# Side-chain changes in a helical minibinder against a transcriptional regulator

The starting design was a 64-residue minibinder that laid two helices against a mostly helical patch of its target, a transcriptional regulator. All structures and binding outcomes here were computed, not measured.

Target sequence: MPSQKLSKLELTIMEALWTQGASSIREIHDAFPKRGRPAYTTVQTMVYRLEAKEMVRRAKKISNAHIFEATITREAAERRLIDDLLGLFGGRAQPVMAHLIETGKLTMGDIKEAEKILRGLGKKDENA

Starting binder: SEEERRIIREFQRFTVDNAENYRETMRNAREEGASEAELRQIKSDFQDIYEDRAAATRAALAAQ

Predicted complex (target, then binder):
């Protein structure tokens, strides 16, 4: 049972919280597109699943409705998901990168940005 | 140890909260006319939530 993986529904909930801020379950449910919107209790269950994972918390209670907020930023969640994915490959980035290249998802702009990031981490790199 | 006691207290708090969340979710589902299959799914989901947190708690205790 993978307990740390975010489903599509869970990610939609987190996106709602990151975008609109602290929200009731009703407000989160309303943020789903009307087409294919899950039942209210499905969203309710998923919010409680995220709470159990400590991805959301109850910030306050207004008119008998709990108000939830994200406990992590979008950026932190993205990093966590990437780390979890790499963990499935034994920490090896090459299989993921090969897939991105093969599917056309990696551009030359992406490569230039990756180089910029690496240079910042190294500060100086005499291994030319 | 103190860290182990903290981990256990957090799990106990979670257990209480999870039961309360389950009751509220089931009440709402029944009020909205959920089918027997939907009610069984909710029960299964909350059992999974409990089991996942219990496993994480055991792993945290083992790391101490």
């Amino acid at each position: 049972m993978p307990s740390q993986k975010l489903s599509k529904l869970e990610l939609t909930i987190m996106e709602a919280l990151w975008t609109q801020g602290a929200s009731s379950i009703r407000e989160i449910h309303d943020a789903f597109p009307k087409r294919g919107r899950p039942a209210y209790t499905t969203v309710q269950t998923m919010v409680y699943r995220l709470e159990a994972k400590e991805m959301v918390r109850r910030a306050k209670k207004i008119s008998n409705a709990h108000i939830f907020e994200a406990t992590i930023t979008r950026e932190a969640a993205e990093r966590r998901l990437i780390d979890d994915l790499l963990g499935l490959f034994g920490g090896r980035a090459q299989p993921v990168m090969a897939h991105l290249i093969e599917t056309g998802k990696l551009t030359m702009g992406d490569i230039k940005e990756a180089e910029k990031i690496l240079r910042g981490l190294g500060k100086k790199d005499e291994n030319a | 140890s103190e860290e182990e006691r903290r981990i256990i207290r957090e799990f106990q708090r979670f257990t209480v909260d999870n039961a309360e969340n389950y009751r509220e979710t089931m009440r709402n589902a029944r009020e909205e006319g959920a089918s027997e299959a939907e009610l069984r799914q909710i029960k299964s989901d909350f059992q999974d939530i409990y089991e996942d947190r219990a496993a994480a708690t055991r792993a945290a205790l083992a790391a101490q």

On binder helix 1, N21 lay against target Y48 and hydrogen-bonded to target R58, while binder E24, T25, N28 and A29 lined target Y48, Q44 and T41. On helix 2, binder D45, F46 and I49 covered target T45, Y48 and R49. Each mutant carried one change and was compared with the parent sequence, meaning the best design up to that point.

## 1. D to F at position 45

Binder D45, in helix 2, rested on target T45 and formed a salt bridge with target R49. Once it became phenylalanine, the predicted interaction was severely undermined. No reliable binding pose emerged, probably because a bulky neutral ring cannot pair with arginine as a carboxylate does.

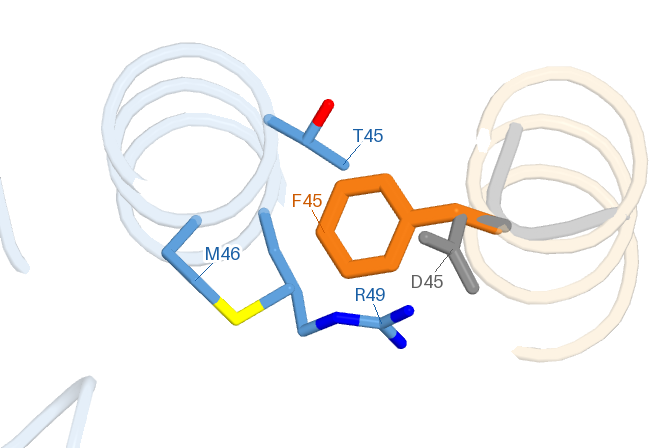
D to F at position 45, overlaid on the parent's pose, with the old side chain gray, the new one orange and target T45, M46 and R49 blue. Here and below, any dashes link polar atoms that lie close in one sampled model; a bond that most other predictions lack is treated as absent in the text.

## 2. F to M at position 14

Binder F14, in helix 1, only grazed target A52. Changing it to methionine weakened predicted binding, and the mutant could not be placed with confidence. So light a contact explains little, though a rigid ring may fill this space better than a flexible chain.

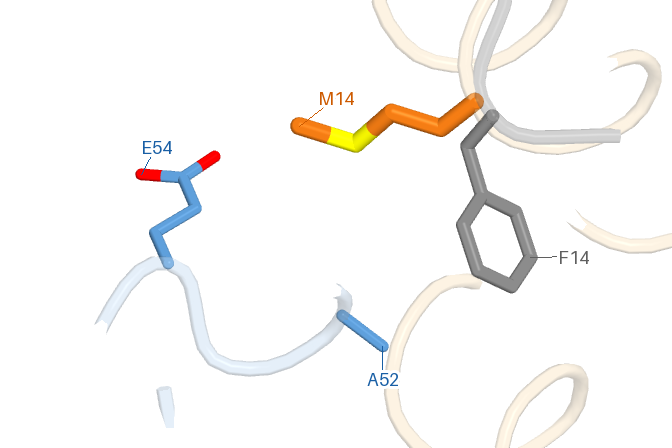
F to M at position 14, with target A52 and E54.

## 3. I to A at position 49

Binder I49, in helix 2, leaned against target R49. With alanine there, predicted affinity was greatly diminished versus the parent sequence. The docking became uncertain, suggesting that a methyl group was too small to cover the arginine's hydrocarbon stem.

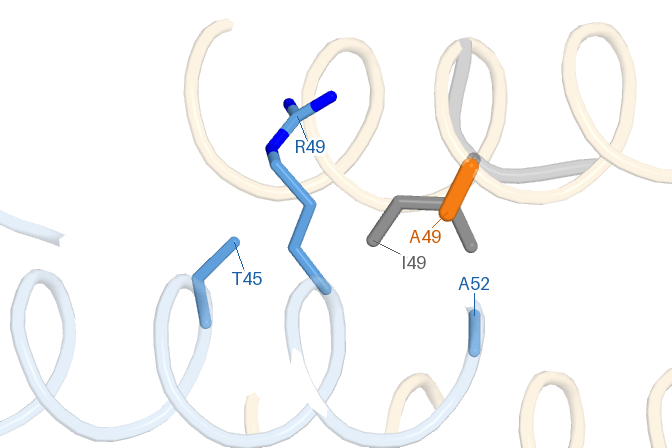
I to A at position 49, overlaid on the parent's pose, with target T45, R49 and A52.

## 4. I to L at position 49

This change replaced the same isoleucine, against target R49, with its isomer. Versus the parent sequence, the mutant was predicted to bind far worse, again without a dependable pose. Since leucine kept the size and hydrophobicity, the position probably depended on isoleucine's particular branched shape.

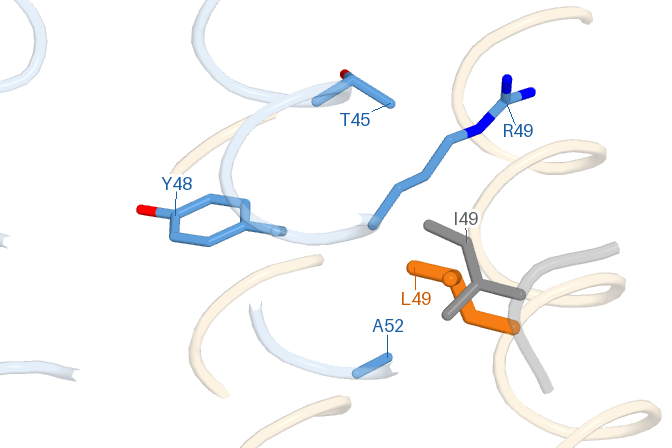
I to L at position 49, with target T45, Y48, R49 and A52.

## 5. R to A at position 53

Binder R53, in helix 2, made only glancing contact with target A52 and E54. Once it was cut back to alanine, the modelled interaction was badly undermined. No convincing pose remained, perhaps because the attraction between arginine and acidic target E54 had gone.

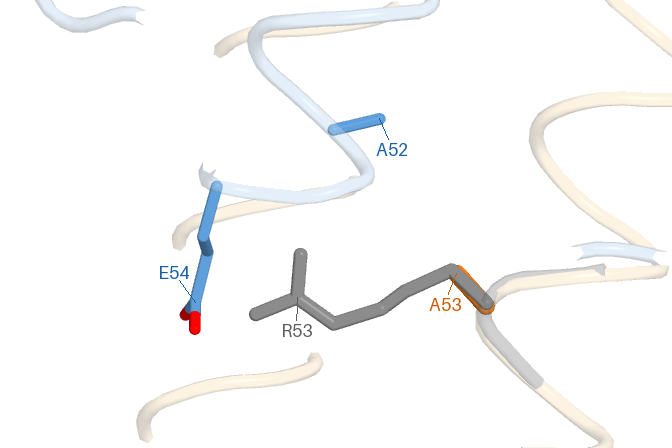
R to A at position 53, overlaid on the parent's pose, with target A52 and E54.

## 6. R to V at position 53

Here valine replaced the arginine that skimmed target A52 and E54. The change weakened predicted binding. The binder adopted a different pose, in which V53 had no consistent target partner. Both alanine and valine lack arginine's reach and charge, which may explain the two losses.

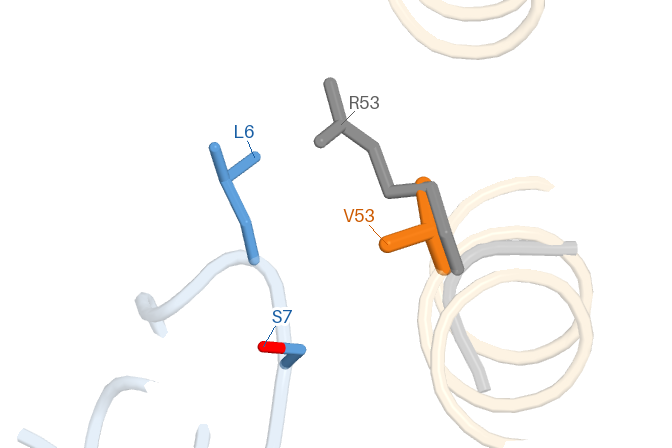
R to V at position 53, with the old binder overlaid on the new pose and target L6 and S7 drawn.

## 7. F to S at position 46

Binder F46, in helix 2, nestled against target T45 and Y48. With serine there, predicted affinity fell far below that of the parent sequence. The complex had no trustworthy arrangement, presumably because a small polar group left a gap in the central packing.

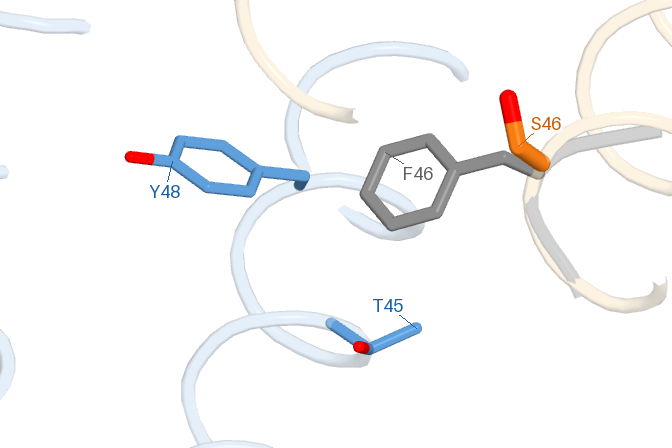
F to S at position 46, overlaid on the parent's pose, with target T45 and Y48.

## 8. F to V at position 46

The same ring, against target T45 and Y48, was exchanged for valine. Versus the parent sequence, this mutant was expected to bind far worse, and its placement was unresolved. Hydrophobicity alone apparently could not replace the ring's size and flat face.

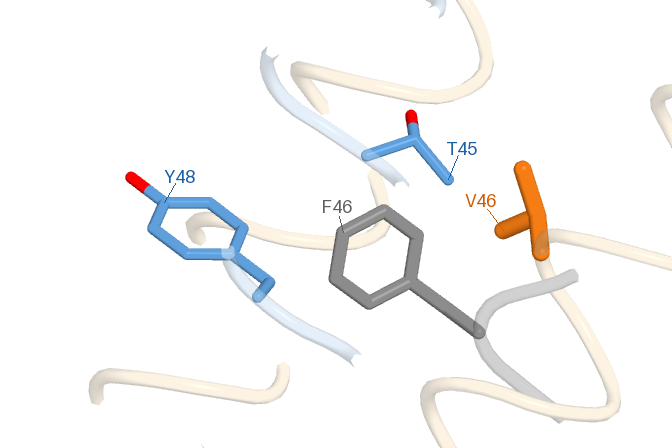
F to V at position 46, with target T45 and Y48.

## 9. E to K at position 10

Binder E10, in helix 1, had no lasting contact with the target. Once it became lysine, the predicted interaction was greatly strengthened. K10 formed a salt bridge with target loop residue E54, so reversing the charge likely turned an unfavorable neighbor into a partner. This mutant became the parent sequence.

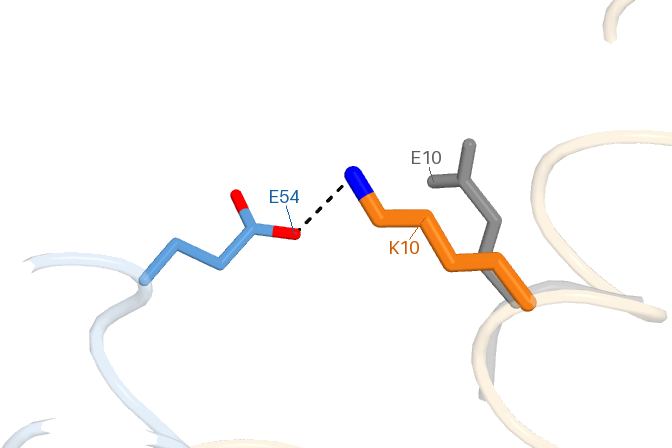
E to K at position 10, with target E54.

## 10. E to Y at position 24

Binder E24, in helix 1, hydrogen-bonded to target Y48. Changing it to tyrosine weakened computed binding. Y24 merely brushed target Q44 and Y48, so a defined polar contact seems to have been traded for very little packing.

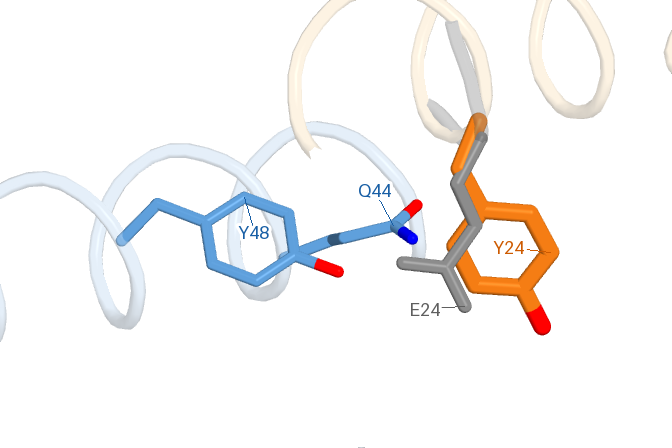
E to Y at position 24, with target Q44 and Y48.

## 11. D to R at position 17

Binder D17, in helix 1, lacked a regular target partner. With arginine there, predicted affinity improved over the parent sequence. R17 made a salt bridge with target E51 and lay along target strand residue R58. These contacts apparently outweighed the cost of bringing two positive charges together. The new parent sequence carried both K10 and R17.

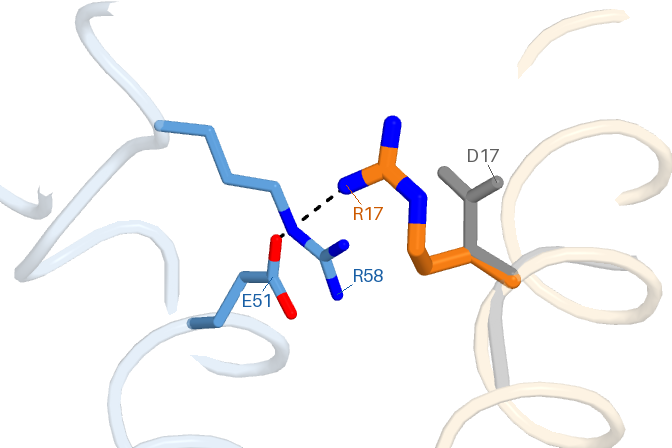
D to R at position 17, with target E51 and R58.

## 12. A to L at position 29

In this parent sequence, binder A29 in helix 1 lightly touched target T41. By comparison, the leucine mutant was predicted to bind far worse. It found no well-defined pose, possibly because there was too little room for a larger side chain.

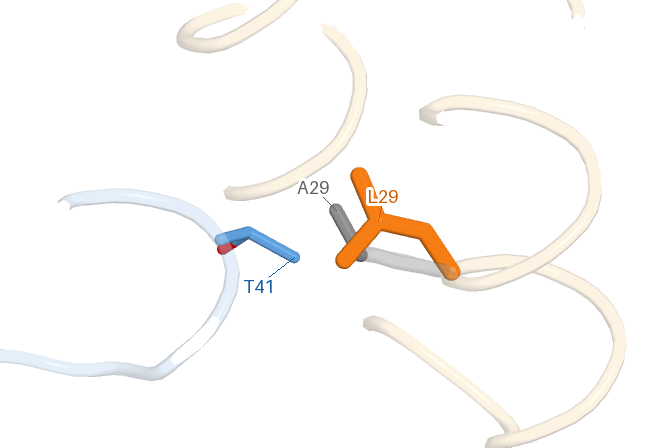
A to L at position 29, with target T41.

## 13. I to L at position 42

Binder I42, in helix 2, just reached target T41. Once it became leucine, the predicted interaction was essentially preserved. L42 grazed target T41 and T45, and such loose contact probably made branching less important than at binder position 49. The parent sequence kept I42.

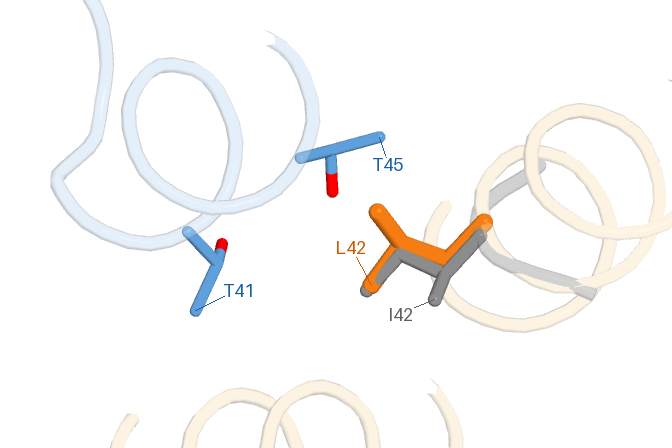
I to L at position 42, with target T41 and T45.

## 14. E to Q at position 32

Binder E32, in helix 1, had marginal contact with target Y40 and T41. Changing it to glutamine sharply weakened predicted binding. Q32 hydrogen-bonded to target Q44, but in a different binding pose. The charge may have favored the original arrangement, though the contacts do not show how.

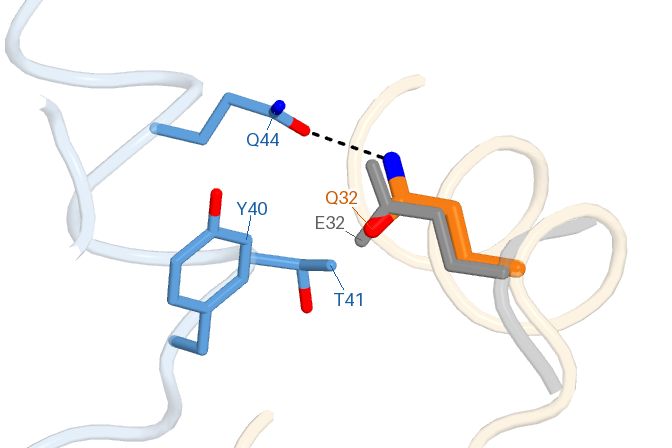
E to Q at position 32, with the old binder overlaid on the new pose and target Y40, T41 and Q44 drawn.

## 15. T to S at position 25

Binder T25, in helix 1, sat against target Q44. With serine there, modelled affinity was greatly diminished versus the parent sequence. S25 only skimmed target Q44 and Y48. Serine keeps the hydroxyl, so threonine's methyl group likely supplied the snug fit.

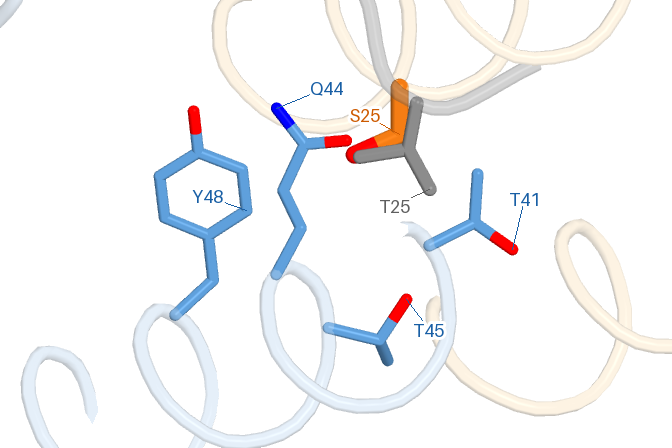
T to S at position 25, with target T41, Q44, T45 and Y48.

## 16. K to R at position 10

Binder K10, in helix 1, formed a salt bridge with target E54. Versus the parent sequence, the arginine mutant was predicted to bind about equally well. R10 kept the bridge, suggesting that positive charge mattered more than the group carrying it. The parent sequence retained lysine.

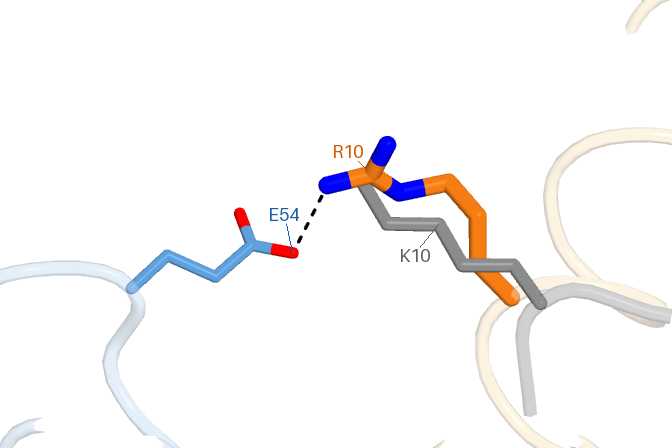
K to R at position 10, with target E54.

## The resulting design and what the target wants

The best design combined E to K at position 10 with D to R at position 17. It had a confidently modelled interface and was predicted to bind far better than the start.

Final binder: SEEERRIIRKFQRFTVRNAENYRETMRNAREEGASEAELRQIKSDFQDIYEDRAAATRAALAAQ

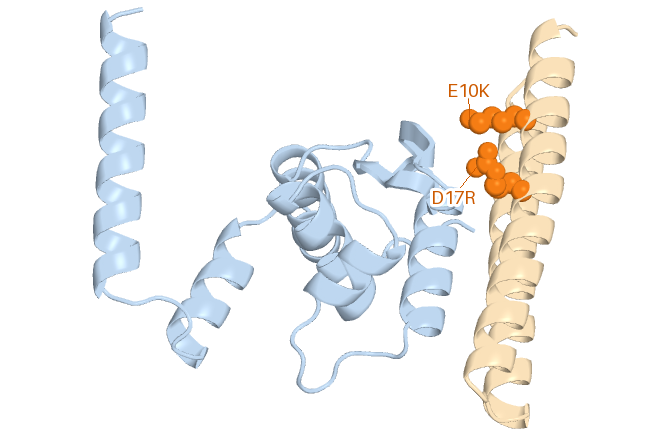
The whole final complex, with the target pale blue, the binder pale orange and the side chains that differ from the start as orange spheres.

At the center, the predictions favor closely fitted side chains on binder helix 2: an aromatic ring at 46 against target T45 and Y48, isoleucine at 49 against target R49, and an acid at 45 to pair with that arginine.

Toward the target's acidic residues, they favor long, positive side chains: lysine or arginine at 10 for target E54, and arginine at 17 for target E51. They also favor arginine at 53, which in the final complex bridged to target E54 and hydrogen-bonded to the backbone of target A52.

Along helix 1, they favor phenylalanine at 14 against target A52, glutamate at 24 for target Y48, threonine at 25 against target Q44, a small residue at 29 and glutamate at 32. Binder N21 hydrogen-bonded to target E51 and R58, and binder N28 to target Q44, but neither was varied.

The predictions argue against shrinking the central hydrophobic residues, removing paired charges or adding bulk at binder position 29. They also caution against assuming that a conservative change is safe, since a shifted branch at 49, a missing methyl at 25 and a neutralized acid at 32 each carried a large predicted cost.